Editing a minibinder against a Rhodococcus recombinase domain-containing protein

The surface in question was a stretch of helices and neighbouring loops, mixing charged and hydrophobic side chains, on a recombinase domain-containing protein from Rhodococcus sp. KBW08. The binder was a 94-residue miniprotein.

Target sequence: MLCPRPVLCRILVLRNTGRTMQYICDELNDEGIRTPAGKAVWRRNTISRLLKTAAAGEIRKELRMPECISIFGGDVLQEGGERLAA

Starting binder: DSKRLRDGRMIVGRRNNLVYVLVRLDGIWFALTFEIKPDGTVTPRYIKMDYPDDVTIEPIDEPDRVTVRITVGKDKWVEVTVDKNGNVTIRIKN

In silico complex, binder last:
């Protein structure tokens, strides 16, 4: 079962910009988007598995994302995780 | 009309010389990447996706910034502008 590219792309951008897997689940659940398996609830494990797929890898290449997932917020951040004054 | 109430929502992320923008228009999320080069050139990138036939995405180049205009149908649009300093602004008609 394949994740639609718009959904997978959003997951990847949110993750790469520092959002937690739980935040991503909450966003998708609030919008009522079903999982690729057709389930009503996104869980962190669902996100984790999707991030490791070949499809995710292709989108990372298209968006020039680093392989390492950022763990900091999605606004103005330096590499290495320290937030600078905006 | 909760779909319209969420239009214009924008999430911005920055990493190195890249600016990532997620923007919502007509219930569709668009993912844009902007590369800011050392000479101040801003280059947009976007992924081909299965958008409805009435969606257009076009760049508008200006000195030291670029605007990407996304149009849905005849009268809904959003413009995301990124300049060489990484500042992001949005204009929307929904």
């Amino acid at each position: 079962m394949l994740c639609p590219r718009p959904v997978l792309c959003r997951i990847l951008v949110l993750r790469n910009t520092g959002r937690t897997m739980q935040y991503i689940c909450d966003e998708l659940n609030d919008e009522g988007i079903r999982t690729p398996a057709g389930k009503a609830v996104w869980r962190r494990n669902t996100i984790s598995r999707l991030l490791k797929t070949a499809a995710a890898g292709e989108i990372r290449k298209e968006l020039r994302m680093p392989e390492c997932i950022s763990i900091f917020g999605g606004d103005v951040l330096q590499e290495g995780g320290e937030r600078l004054a905006a | 009309d909760s779909k319209r109430l969420r239009d214009g929502r924008m999430i911005v992320g920055r990493r190195n010389n890249l600016v990532y923008v997620l923007v919502r228009l007509d219930g569709i999320w668009f993912a844009l990447t902007f590369e800011i080069k050392p000479d101040g050139t801003v280059t947009p990138r976007y992924i081909k996706m299965d958008y409805p036939d009435d969606v257009t995405i076009e760049p508008i180049d200006e000195p030291d910034r670029v605007t990407v205009r996304i149009t849905v149908g005849k009268d809904k649009w959003v413009e995301v502008t990124v300049d060489k300093n990484g500042n992001v602004t949005i204009r929307i008609k929904n």

Every structure and effect below was computed, and none was measured. Each trial edited the template, meaning the best binder up to that point.

Trial 1. With alanine 31 changed to arginine, the binder appeared to underperform the template in predicted binding. This put a long, charged side chain on strand 3, but neither version could be placed reliably on the target, so the contacts offered no explanation. The starting binder remained the template.

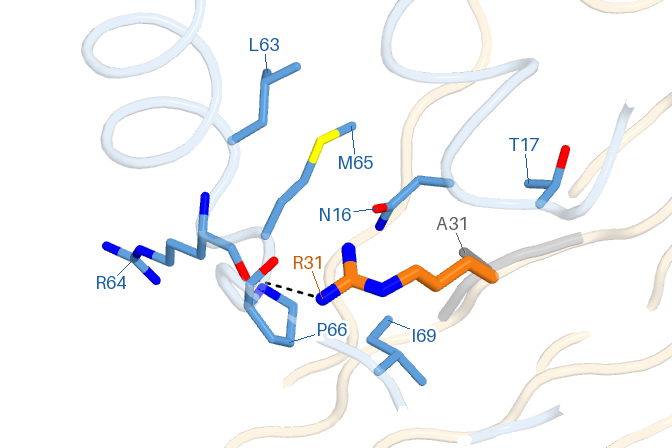
Alanine 31 to arginine near target Asn16, Leu63 and Arg64, with the old binder overlaid on the new pose (old side chain gray, new one orange, target residues blue). These views use one predicted model apiece and draw its polar contacts as dashes; only those that persist from model to model count as bonds in the text.

Trial 2. Predicted binding strength for the isoleucine 90 to arginine variant seemed far higher than for the template. The binder now had a credible docked position, yet Arg90, on strand 7, made no lasting contact with the target. Any benefit was presumably indirect, perhaps through the binder's own fold. This variant became the template.

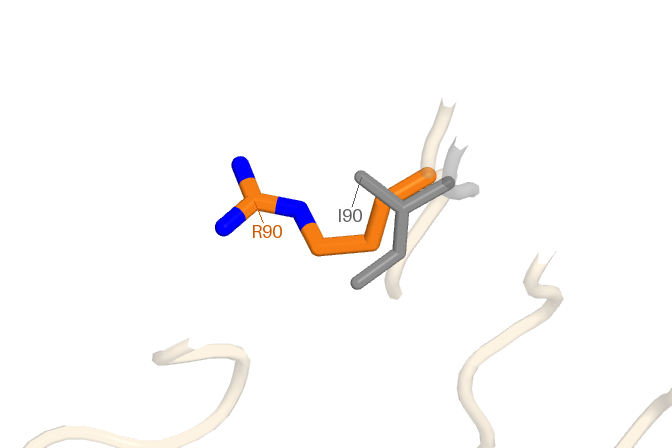
Isoleucine 90 to arginine, with no target residue close enough to draw.

Trial 3. In the glutamate 35 to proline variant, the modelled association with the target was far stronger than in the template. On strand 3, a salt bridge to target Arg64 gave way to a proline ring resting against that arginine. The binder repositioned: its Tyr20 traded a hydrogen bond to the target's Leu63 backbone for packing against Asn16, while its Thr33 took up both hydrogen bonding and packing with Leu63. Binder Leu18 and Met49 lost their packing against target Arg64 and Pro6, respectively. The new fit apparently outweighed the lost charge pair, and Pro35 was carried forward.

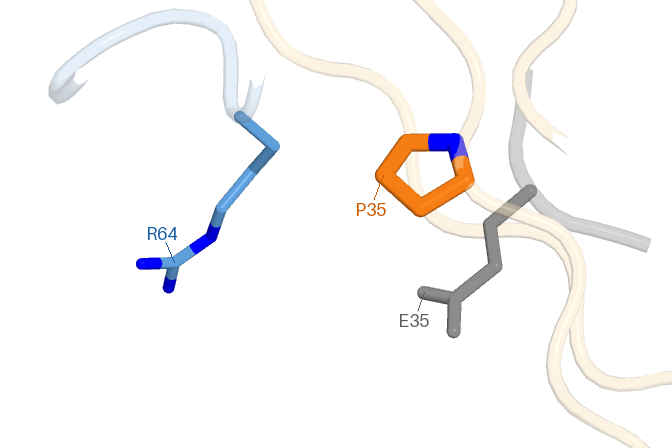
Glutamate 35 to proline beside target Arg64.

Trial 4. Leucine 18 to phenylalanine, together with isoleucine 60 to arginine, computed as negative for binding against the template. On strand 2, Leu18 had only grazed the target's Leu63 to Pro66 stretch, whereas the ring lay against Arg64, Met65 and Pro66. The binder moved, and its Asp50 came off target Pro6. Position 60, on strand 4, made no persistent contact either way. The pair was dropped, with neither edit separately to blame.

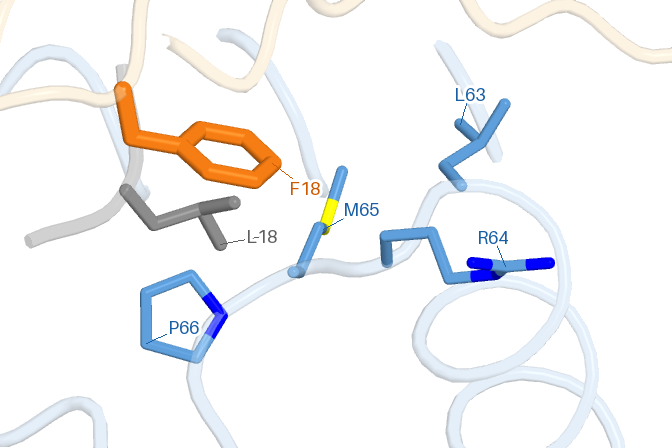
Leucine 18 to phenylalanine beside target Leu63, Arg64, Met65 and Pro66.

Trial 5. The way I read the prediction, arginine 45 to threonine was a large loss for binding. From its loop, Arg45 had hydrogen-bonded to the backbone of target Glu62 and leaned on Leu63 and Arg64, despite sharing the latter's charge. Threonine merely brushed Glu62. The binder settled differently, making new contacts elsewhere, but its Asp50 lost target Arg5 and Pro6. Arginine's reach probably mattered more than any repulsion, and it stayed.

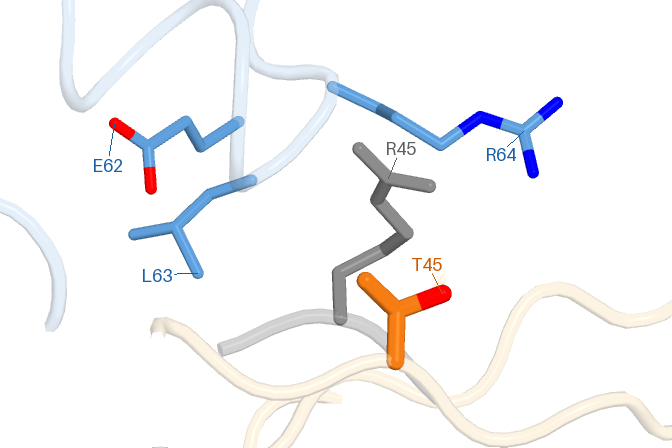
Arginine 45 to threonine beside target Glu62, Leu63 and Arg64.

Trial 6. What leucine 5 to phenylalanine plus valine 12 to isoleucine produced was tighter predicted binding. Loop position 5 sat against target Glu31 before and after. On strand 1, Val12 had lacked a stable partner, while isoleucine, one carbon larger, reached target Leu84. That hydrophobic contact was a plausible source of the gain, though this trial could not separate the edits. Both entered the template.

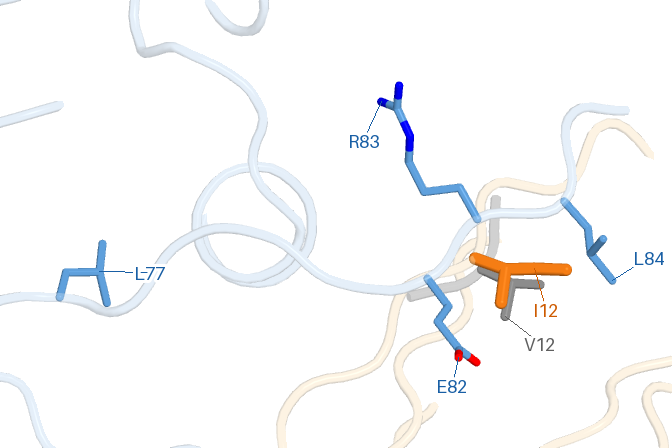
Valine 12 to isoleucine near target Leu77, Glu82, Arg83 and Leu84.

Trial 7. With isoleucine 12 returned to valine, the binder appeared to fall far short of the template in modelled binding. Valine met target Leu77 instead of Leu84. Binder Trp29 lost its hydrogen bond to target Glu31, binder Ile47 swapped target Arg5 and Pro6 for Ile59 and Leu63, and binder Arg24 came near the like-charged target Arg10. Isoleucine's extra carbon seemed to help hold the wider interface in register, and it was kept.

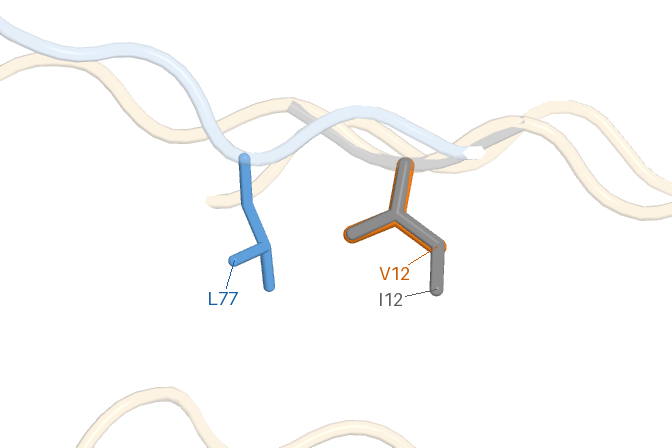
Isoleucine 12 to valine near target Leu77, with the old binder overlaid on the new pose.

Trial 8. Computed binding strength for the leucine 18 to phenylalanine variant seemed far lower than for the template. Leucine by now lay against target Arg64, and so did the ring. However, the binder was displaced, and despite some new contacts its Pro35 left target Arg64, its Ala31 left Cys9, and its Tyr20 lost a hydrogen bond to Asn16. I inferred that the ring fitted this spot poorly. Leu18 stayed.

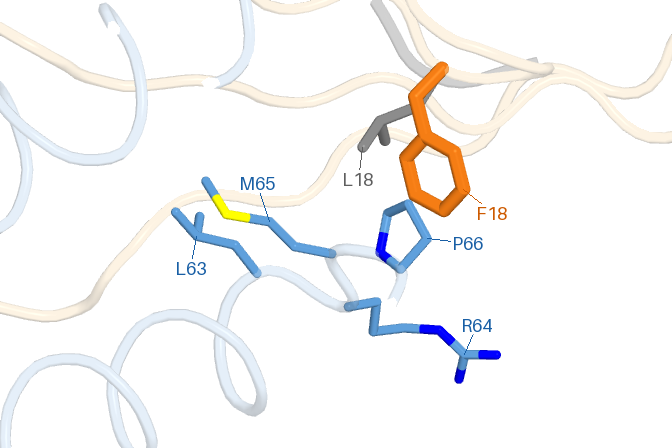
Leucine 18 to phenylalanine beside target Leu63, Arg64, Met65 and Pro66.

Trial 9. In the alanine 31 to isoleucine variant, the predicted hold on the target was far weaker than in the template. Both side chains touched target Cys9, but the binder moved with the larger one. Its Thr33 lost the hydrogen bond to target Leu63, and its Tyr20 and Arg4 lost packing against Asn16 and Asp30, respectively. New polar contacts from binder Arg9 did not compensate. There was probably little room over Cys9, so alanine remained.

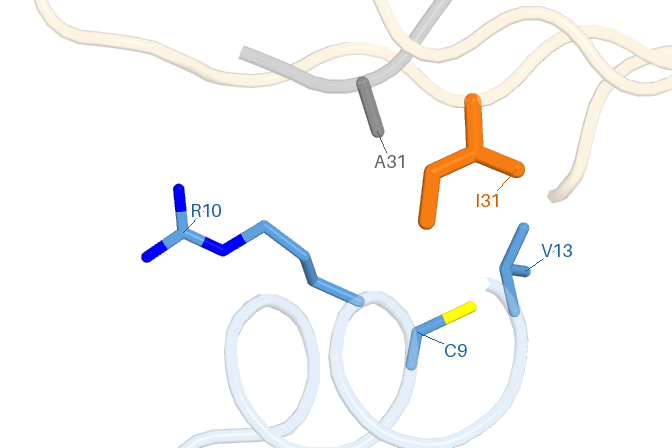
Alanine 31 to isoleucine facing target Cys9, Arg10 and Val13.

Trial 10. Set against the template, arginine 24 to histidine computed as unfavorable for binding. Arg24, on strand 2, had formed a salt bridge with target Glu31. Histidine, shorter and mostly uncharged at neutral pH, found no consistent partner, and binder Arg4 also stopped packing against target Asp30. This acidic patch seemed to want a long, positive side chain, and the edit was discarded.

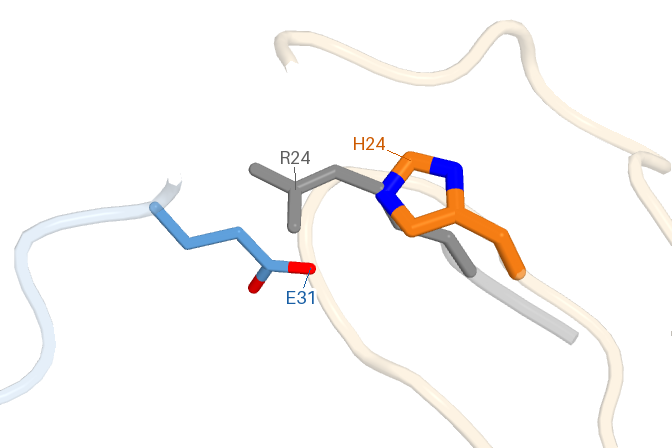
Arginine 24 to histidine near target Glu31.

Trial 11. As I see it, phenylalanine 5 to leucine was a non-event for predicted binding. Either side chain rested against target Glu31, so an aromatic ring seemed unnecessary. Together with trial 7, this pointed to Ile12 as the source of the gain in trial 6. The template kept Phe5.

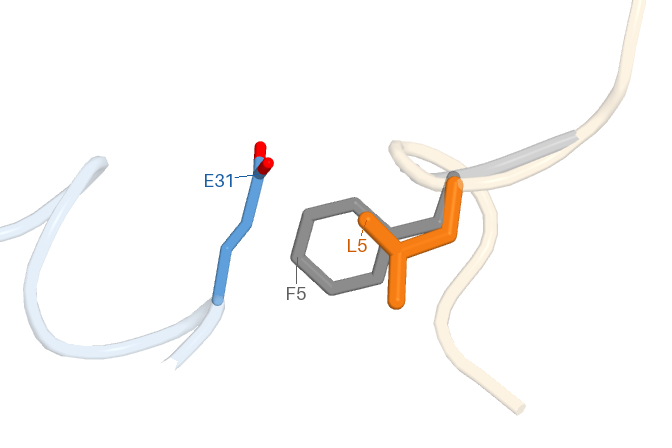
Phenylalanine 5 to leucine beside target Glu31, with the old binder overlaid on the new pose.

Trial 12. What phenylalanine 5 to leucine and alanine 31 to isoleucine produced together was much weaker modelled binding. The template had touched target Glu31 and Cys9 through these positions, but the variant could not be docked with any certainty. Since Leu5 alone had been neutral and Ile31 alone costly, crowding at position 31 was the likelier cause. Neither edit was adopted.

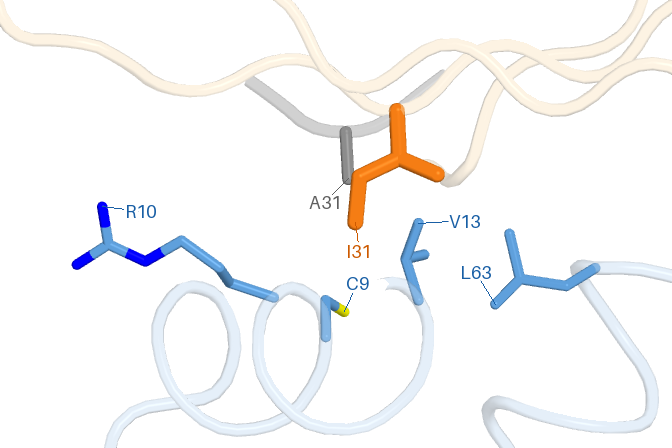
Alanine 31 to isoleucine near target Cys9, Arg10, Val13 and Leu63.

Trial 13. With arginine 4 to lysine and isoleucine 12 to valine in place, the binder appeared to lag far behind the template in predicted binding. In its loop, Lys4 kept the salt bridges to target Glu27 and Asp30, though not the packing against Asp30. Val12 lost target Leu84, and in the altered pose binder Ile47 left target Pro6. Valine alone had already been very costly, so lysine's share was unclear. The template stood.

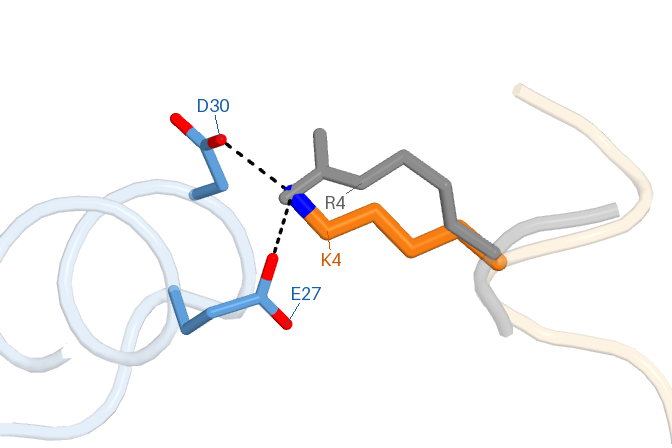
Arginine 4 to lysine beside target Glu27 and Asp30, with the old binder overlaid on the new pose.

Trial 14. Expected binding strength for the tryptophan 29 to glutamate variant seemed far below the template's. Trp29, on strand 3, had lain against target Arg10 and hydrogen-bonded to Glu31, whereas the variant had no dependable placement. Glutamate might in principle pair with Arg10, but it removed a broad ring and probably brought negative charge near Glu31. Tryptophan was retained.

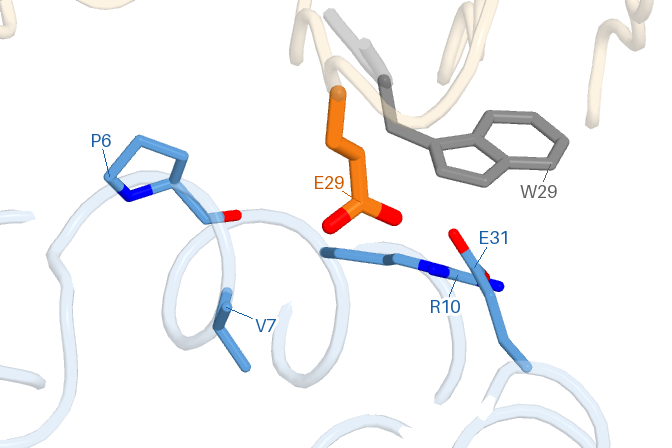
Tryptophan 29 to glutamate near target Pro6, Val7, Arg10 and Glu31, with the variant overlaid on the template's pose.

Trial 15. In the tyrosine 46 to proline variant, the computed association was far weaker than in the template. Tyr46 had only skimmed target Glu62 and Leu63, too little to explain why the variant had no trustworthy pose. Proline restricts the backbone and lacks an amide hydrogen, so it may have distorted the binder loop carrying Arg45 and Ile47. Tyr46 stayed.

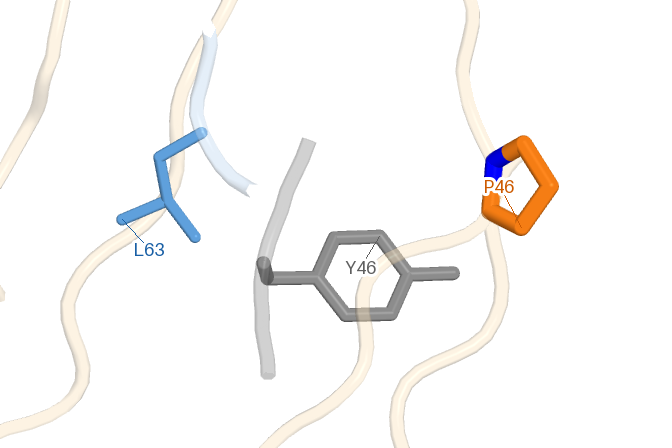
Tyrosine 46 to proline near target Leu63, with the variant overlaid on the template's pose.

Trial 16. Compared with the template, leucine 18 to glutamine computed as strongly negative for binding. Glutamine kept the packing against target Arg64 and added a hydrogen bond to its backbone. But the binder slid, its Ala31 leaving target Cys9, its Thr33 losing the hydrogen bond to Leu63, and its Arg45 coming off Leu63. As with phenylalanine, local contact seemed to come at the expense of the overall fit, so leucine remained.

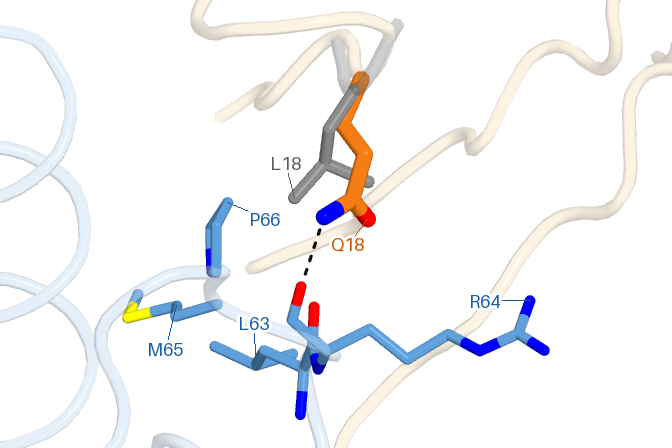
Leucine 18 to glutamine beside target Leu63 to Pro66, with the old binder overlaid on the new pose.

Trial 17. To my eye, isoleucine 12 to valine with alanine 31 to isoleucine was a large predicted loss. Val12 exchanged target Leu84 for packing and a backbone hydrogen bond with Gln78, while Ile31 still met target Cys9. The binder shifted, and its Arg4, Tyr20 and Thr33 lost the same contacts as in trial 9. Each edit had been damaging alone, and the pair was rejected.

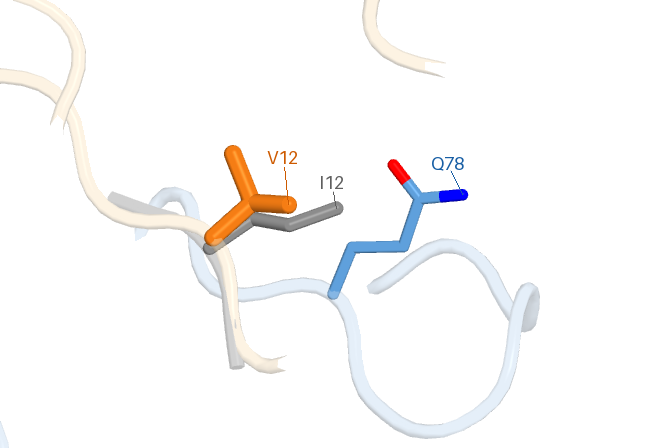
Isoleucine 12 to valine beside target Gln78, with the old binder overlaid on the new pose.

Trial 18. What isoleucine 12 to valine plus leucine 18 to phenylalanine gave was much weaker computed binding. Val12 lost target Leu84 and only glanced off Thr17, Leu77 and Gln78. Phe18 stayed against target Arg64, but the binder moved and its Pro35 lost that arginine, as in trial 8. Neither edit rescued the other, and the template was unchanged.

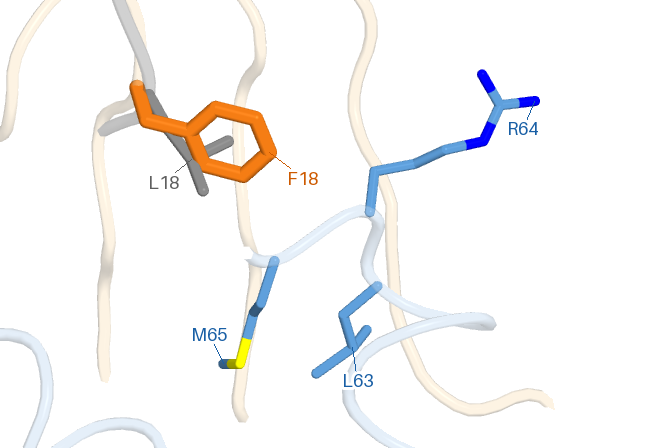
Leucine 18 to phenylalanine near target Leu63, Arg64 and Met65, with the old binder overlaid on the new pose.

Trial 19. With arginine 6 changed to leucine, the binder appeared to trail the template in predicted binding. Neither residue at this loop position kept hold of the target, so the contacts did not account for the drop. Arg6 stayed.

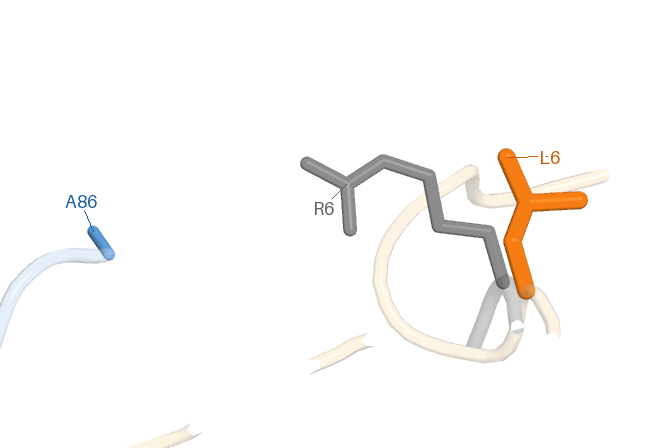
Arginine 6 to leucine near target Ala86.

The best design overall came from trial 6 and carried Phe5, Ile12, Pro35 and Arg90. It had a confidently modelled interface and was predicted to bind far better than the start.

Final binder: DSKRFRDGRMIIGRRNNLVYVLVRLDGIWFALTFPIKPDGTVTPRYIKMDYPDDVTIEPIDEPDRVTVRITVGKDKWVEVTVDKNGNVTRRIKN

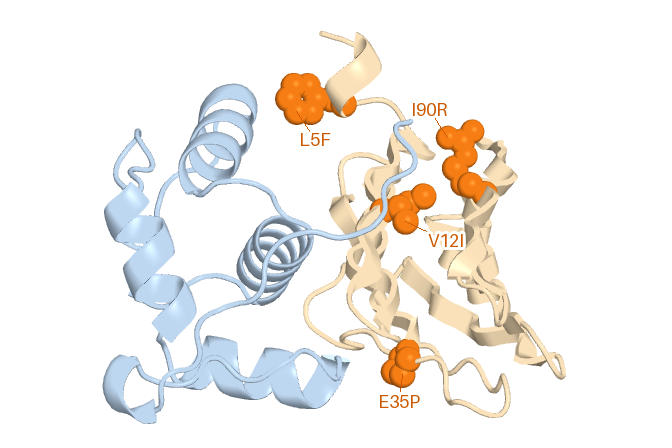
The whole final complex, with the target pale blue, the binder pale orange and side chains that differ from the start as orange spheres.

For this target, the predictions favored a closely fitted sheet with positive charge facing the acidic patch. Binder Arg4 paired with target Glu27 and Asp30, while binder Arg24 and Trp29 held Glu31, the tryptophan also covering Arg10. Binder position 31 did best as a small alanine over target Cys9, and position 12 as an isoleucine reaching Leu84. Position 5 accepted leucine or phenylalanine.

Along target Glu62 to Arg64, the preferred binder residues were Leu18, Pro35 and the long Arg45, supported by the hydrogen bond from Thr33. Binder Tyr20 and Leu22 covered the target helix around Val13, and binder Ile47, Asp50 and Tyr51 gathered around target Pro6, although these residues, like Thr33, were never edited. Arginine was also favored at binder positions 6 and 90, without a direct contact to explain it.

The predictions argued against bulk at binder position 31, valine at 12, phenylalanine or glutamine at 18, histidine at 24, glutamate at 29, threonine at 45 and proline at 46. Above all, they disfavored gaining a local contact at the cost of the fit across the rest of the surface.